Side-chain substitutions in a minibinder against the YgaB-like protein of Caldibacillus debilis

The site on this YgaB-like protein posed a mixed chemical problem: its helices presented leucine, isoleucine and methionine among charged residues, many of them acidic. A binder had to cover nonpolar surface while accommodating those charges. All structures and outcomes below were computed, and none was tested experimentally.

Target sequence: MEDPKHTLAYIRSELLRIETMAGTLSAIEKEHFHQLNRFDQRELADLAVEEQNAARQLNAIRTICLSLSQKIGEMLQEEAGSGTSERRNHEAVH

Starting binder, 94 residues in three helices: DDDRRELRDLKARVRELRDEFRRGGPIPDEHRQILAEIYERNALLVEVALALIELLEDPDGDGEDERRARNERDFERVDEYARRRLRRRRRFRR

Modelled complex:
Amino acid sequence: MEDPKHTLAYIRSELLRIETMAGTLSAIEKEHFHQLNRFDQRELADLAVEEQNAARQLNAIRTICLSLSQKIGEMLQEEAGSGTSERRNHEAVH
Amino acid sequence: DDDRRELRDLKARVRELRDEFRRGGPIPDEHRQILAEIYERNALLVEVALALIELLEDPDGDGEDERRARNERDFERVDEYARRRLRRRRRFRR
């Protein structure tokens, strides 16, 4: 069966992948929000509000995924640190 | 836990918005379709995060490969929506 540490490292890596993607997408939505505001048209204002809402959703996703990845990283370090001071970074997922 | 509940609530709200804009609304059709795709993309990211939490809570190996494959498909769908968003943004800017 799979080594539990490999599974935890995989989960942490994927959470960080989500965080990176959500950050990139949030920046795109924020830029589009600013472009829509330059037109200063009422019908575009509703679209701009939804773009800002989408960026906030992405930031909420980032916050949760980053927090979880940090908790998993601490779990991995605590388990290894009690037995070995020579824990290597190359065993961490990147 | 609190993170799982928060993500489930976020997914439900984002999917409701997706469905609202798919069915129609006060926003013109071309913008409405863009918003539905944006909210679908956000919901996919939440779905991947939830699947990772489930894998963390049930790390037994039989379902792991299937969950990883599903998450990778969802990431590919997110990338597809993001690339379409960038192409539409260029057209809108013109």

Each round modified the baseline, the best binder up to that point, and was compared with it.

Round 1. Asp62→Val replaced a binder loop residue that had no steady target contact. Bearing this substitution, the binder was predicted to bind with about unchanged strength, and the baseline was kept. Valine also made no lasting contact, which probably explained the indifference.

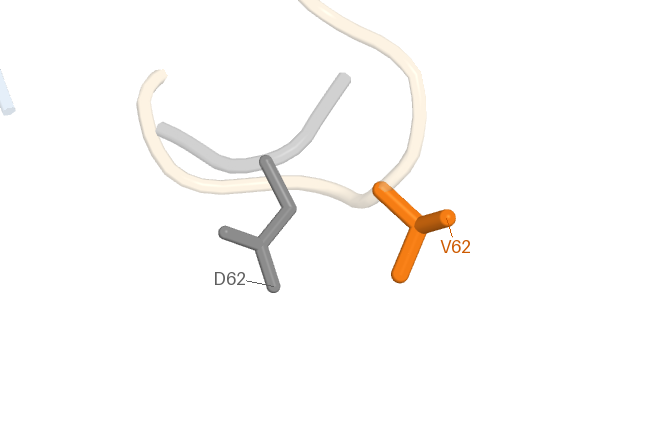
Asp62→Val, with the old side chain gray and the new one orange; target residues, blue in the close-ups, were too distant to draw here. Here and below, any dashes link polar atoms that lie close in one sampled model; a bond that most other predictions lack is treated as absent in the text.

Round 2. Leu7→Trp and Leu55→Gln were made together. Leu7 had rested against target Ile64, and Leu55 against target Tyr10 and Ile11. Predicted binding worsened, and both were discarded. Trp7 reached target Ile61, Ile64 and Cys65, while Gln55 lay against target Thr7 and Ile11. Either the bulky indole or a polar amide on nonpolar surface could have been responsible.

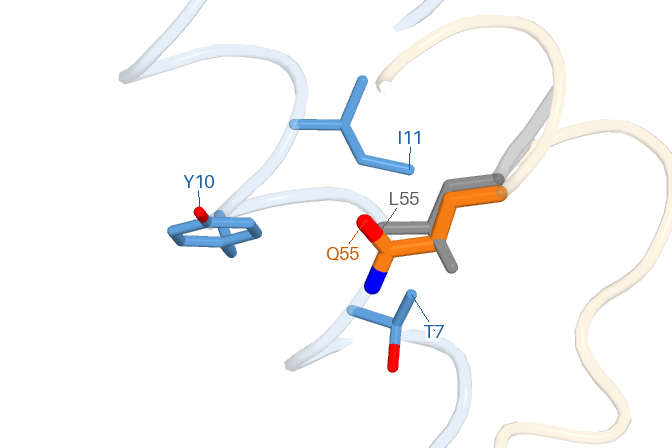
Leu55→Gln with target Thr7, Tyr10 and Ile11.

Round 3. Asp3→Ala was paired with Phe92→Met. Asp3 had touched target Ile64 and Leu68 and formed a salt bridge with Lys71; Phe92 had contacted target His32, Leu36 and Leu44. For this variant, computed affinity declined sharply, and the baseline stood. The complex could not be modelled reliably, so neither new contacts nor individual blame could be assigned.

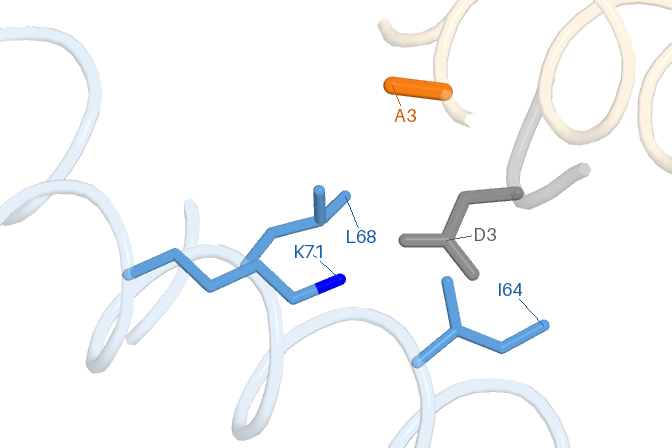
Asp3→Ala, overlaid on the earlier pose, with target Ile64, Leu68 and Lys71.

Round 4. Ala82→Phe enlarged a helix 3 residue that had only grazed target Leu25. Following this substitution, the binder was expected to bind more weakly, so alanine stayed. The ring met target Thr24, Leu25 and Ile28, but binder Tyr39 lost its hydrogen bond to target Asn53. The added bulk may have shifted the helices' fit.

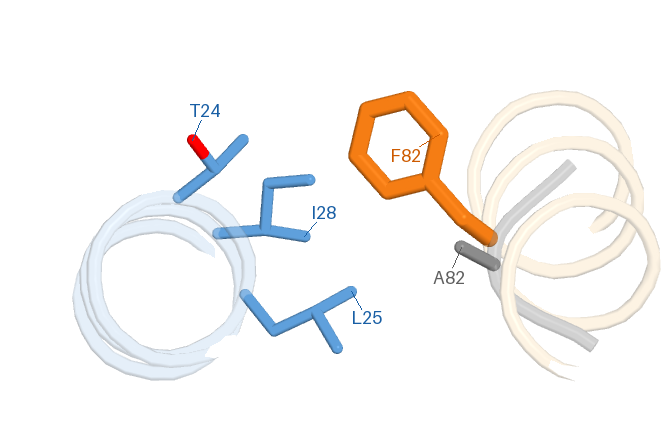
Ala82→Phe with target Thr24, Leu25 and Ile28.

Round 5. Phe92→Ile alone removed the ring lying against target His32, Leu36 and Leu44. Bearing isoleucine, the binder had about the same predicted binding strength, and the baseline was retained. Ile92 made no steady contact, while binder His31 gained one with target Leu44. The ring therefore seemed dispensable.

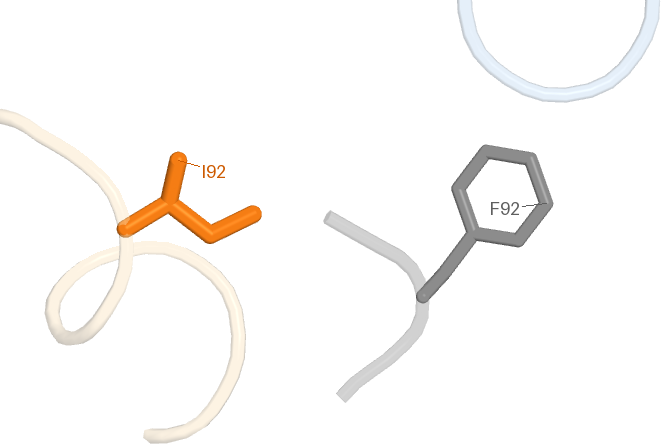
Phe92→Ile, with no target residue near enough to draw.

Round 6. Val14→Ile was combined with Arg89→Phe. Val14 had touched target Gln57, and Arg89 had formed a salt bridge with target Glu31. Modelled binding improved, and the pair entered the baseline. Ile14 still met target Gln57, while Phe89 settled against target His32 and Gln35. Fuller packing may have outweighed an exposed ion pair, although neither substitution could be credited separately.

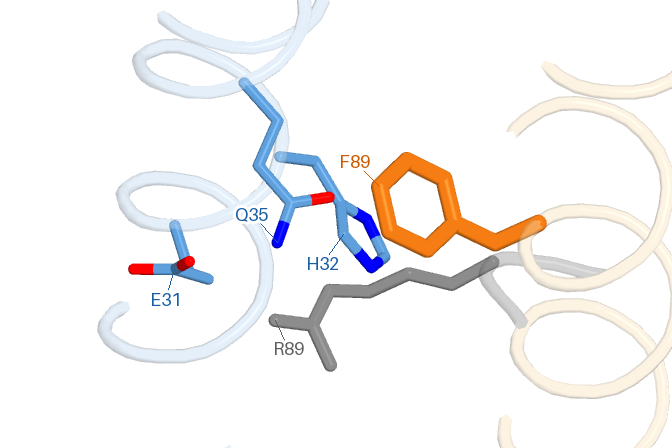
Arg89→Phe with target Glu31, His32 and Gln35.

Round 7. Asp1→Ser changed the binder's first residue, which had no persistent target contact. For this variant, predicted affinity improved, and it became the baseline. Serine made no steady contact either, so the contacts left the gain unexplained.

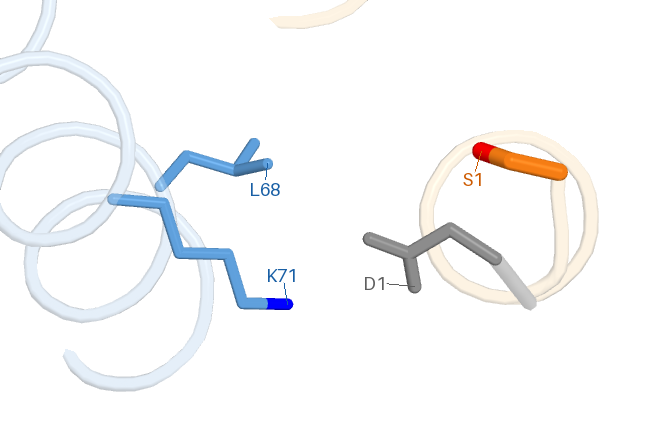
Asp1→Ser with target Leu68 and Lys71.

Round 8. Arg85→Asn shortened a helix 3 residue that had formed salt bridges with target Glu29 and Glu51 and had both packed against and hydrogen-bonded to His32. Following this substitution, the binder was predicted to bind more strongly, and Asn85 was carried forward. It made a hydrogen bond to target Glu29. A compact neutral amide may have been cheaper to desolvate and immobilize than a long, charged arginine.

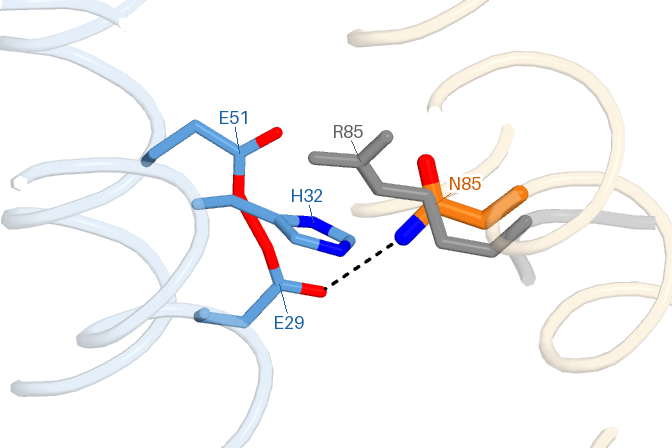
Arg85→Asn with target Glu29, His32 and Glu51.

Round 9. Leu7→Ala trimmed the helix 1 side chain resting on target Ile64. Bearing alanine, the binder was expected to bind less strongly, and leucine remained. Ala7 scarcely reached target Ile64, and binder Asp3 lost contact with it. Together with round 2, this suggested that a medium-sized aliphatic group suited the position.

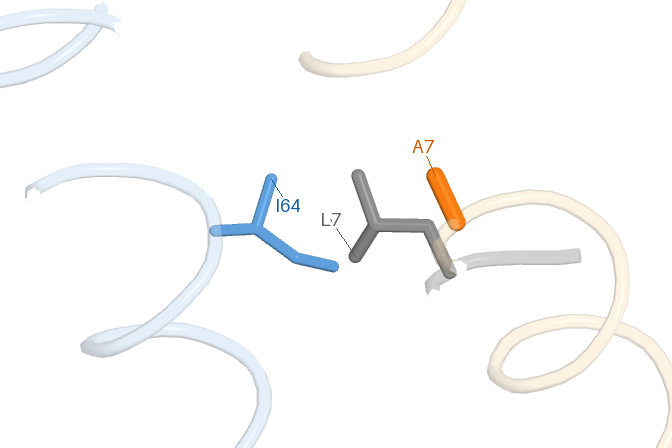
Leu7→Ala with target Ile64.

Round 10. Arg41→Phe replaced a helix 2 residue that had lain along target Leu25 and formed a salt bridge with Glu29. Computed binding worsened greatly, and the substitution was rejected. Phe41 found no steady partner. Arginine had probably served both surfaces at once, its methylenes covering the leucine and its charged tip pairing with the glutamate.

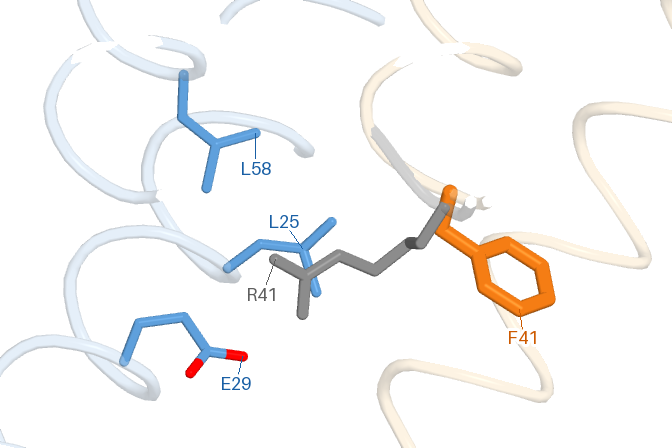
Arg41→Phe with target Leu25, Glu29 and Leu58.

Round 11. Glu72→Tyr altered a helix 3 residue that had paired with target Arg17 while sitting near the like charge of Glu14. For this variant, predicted affinity declined steeply, leaving the baseline in place. Tyr72 held no lasting contact, and binder Asn42 lost its hydrogen bond to the backbone of target Ala54. The salt bridge was apparently worth more than any relief from repulsion.

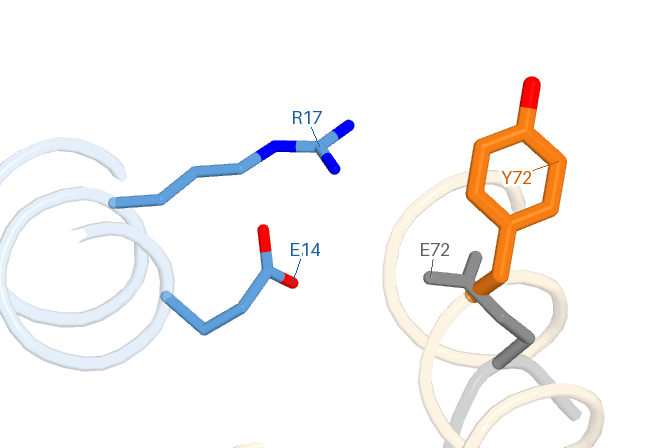
Glu72→Tyr with target Glu14 and Arg17.

Round 12. Arg93→Ala truncated a residue near the binder's C-terminus that had touched target Gln35. Following this substitution, the binder was predicted to bind about as strongly as before, and the baseline was unchanged. Ala93 touched target Phe39 instead, suggesting an exchange of minor peripheral contacts.

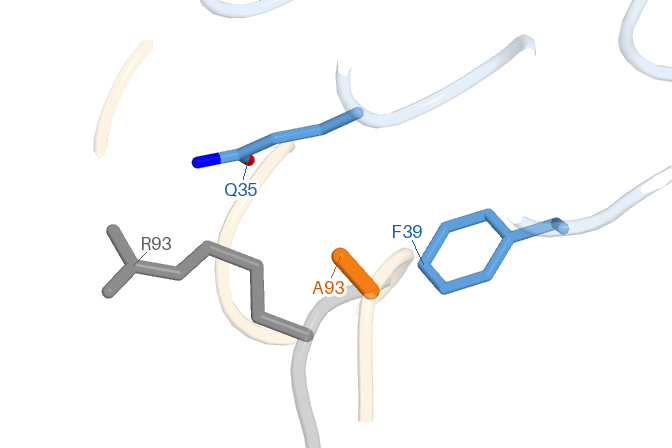
Arg93→Ala with target Gln35 and Phe39.

Round 13. His31→Val changed a helix 2 residue in contact with target Leu47. Bearing valine, the binder showed essentially unchanged modelled binding, and histidine was kept. Val31 also met target Leu47, so either side chain seemed able to cover it.

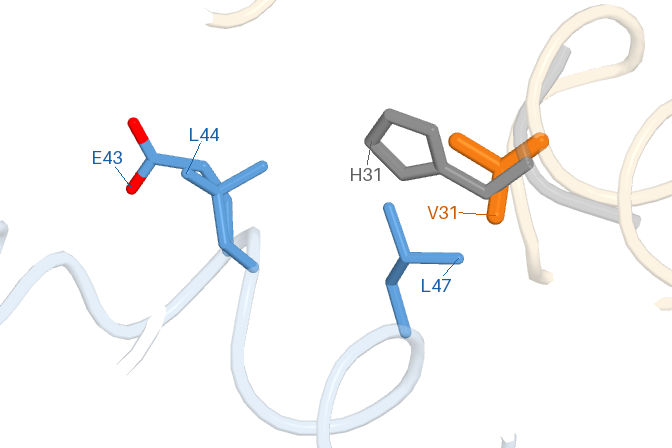
His31→Val with target Glu43, Leu44 and Leu47.

Round 14. Glu64→Arg reversed a binder charge that had sat close to target Glu2. Predicted binding held roughly level, and the substitution was not adopted. Arg64 formed a salt bridge with that glutamate, but an ion pair at the target's presumably mobile N-terminus may have been worth little.

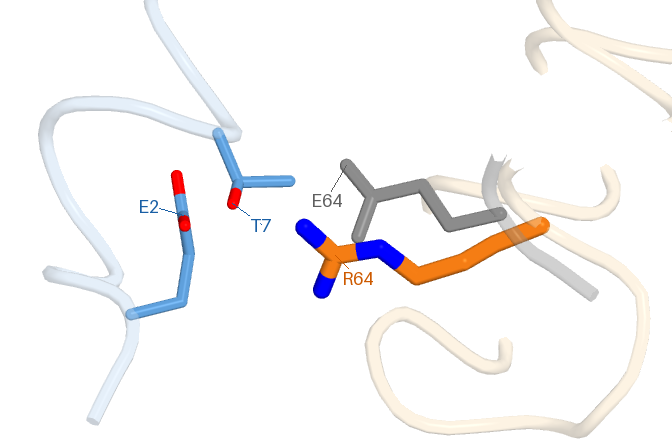
Glu64→Arg with target Glu2 and Thr7.

Round 15. Asp3→Phe was made with Glu20→Arg. Asp3 had contacted target Ile64, Leu68 and Lys71, whereas Glu20 had no steady partner. For this variant, computed affinity held about steady, and neither was retained. Phe3 lay against target Ser67 and Leu68, and Arg20 remained unengaged. Ring packing may have offset the lost salt bridge to target Lys71, which did not appear essential.

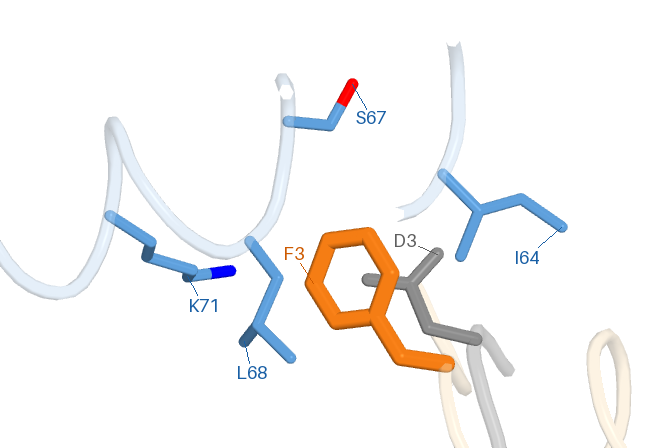
Asp3→Phe with target Ile64, Ser67, Leu68 and Lys71.

Round 16. Val48→Phe accompanied Glu72→Asn. Val48 had touched target Ile18, and Glu72 had paired with target Arg17 near Glu14. Following these substitutions, the binder was expected to bind more weakly, and both were dropped. Phe48 contacted target Glu14 and Ile18, while Asn72 only brushed target Glu14 and Arg17. Loss of the salt bridge was a plausible cause, as in round 11, but crowding by the ring could not be excluded.

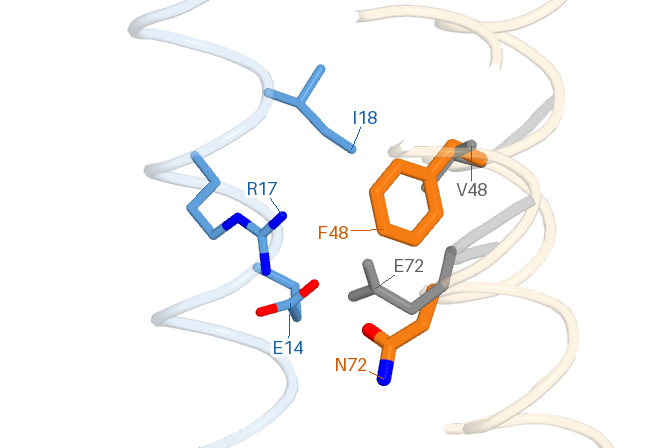
Val48→Phe and Glu72→Asn with target Glu14, Arg17 and Ile18.

Round 17. Asp79→Glu lengthened a helix 3 residue that had marginal contact with target Met21. Bearing glutamate, the binder was predicted to bind with similar strength, and the baseline stood. Glu79 packed against the methionine, but one extra methylene probably added little.

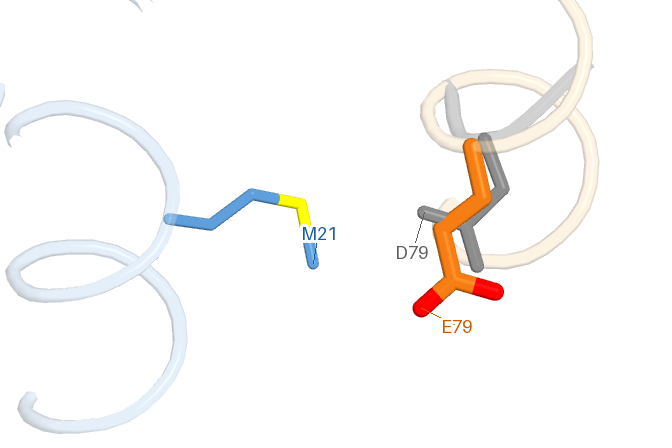
Asp79→Glu with target Met21.

The best design was the round 8 baseline, carrying Asp1→Ser, Val14→Ile, Arg85→Asn and Arg89→Phe. Its interface was modelled with confidence, and its predicted binding was far better than that of the starting binder.

Final sequence: SDDRRELRDLKARIRELRDEFRRGGPIPDEHRQILAEIYERNALLVEVALALIELLEDPDGDGEDERRARNERDFERVDEYARRNLRRFRRFRR

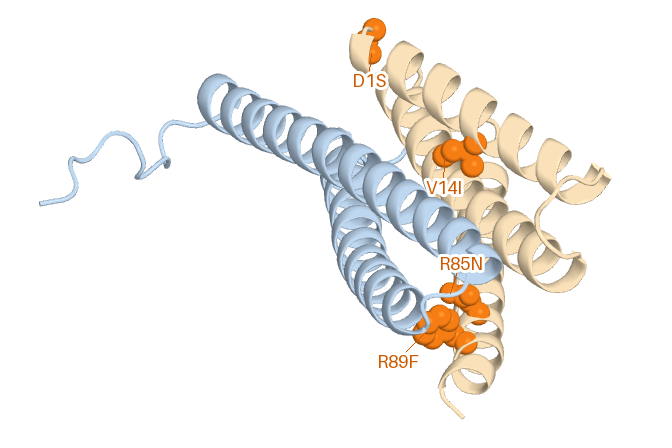
The final complex, with the target pale blue, the binder pale orange and the side chains differing from the start as orange spheres.

The modelled interface centered on binder helix 2. Its Leu45, Val46, Val48, Leu52, Ile53, Leu55 and Leu56 covered a nonpolar target surface including Ile11, Leu15, Ile18, Ile61 and Leu68, while its Tyr39 and Asn42 hydrogen-bonded to target Glu50, Asn53 and Gln57. Most of these positions were never varied, so their importance was inferred from structure alone.

Among the binder positions tested, the predictions favored arginine at 41 for target Leu25 and Glu29, glutamate at 72 for target Arg17, and leucine at 7 for target Ile64. They also favored a short amide at 85 beside target Glu29, serine at 1 and, as a pair, isoleucine at 14 with phenylalanine at 89. Positions 31, 62, 64, 79, 92 and 93 tolerated the single substitutions tried. The predictions disfavored aromatic rings at 41, 72 and 82 and truncation at 7, and gave no reason to assume that an added contact or salt bridge would in itself strengthen binding.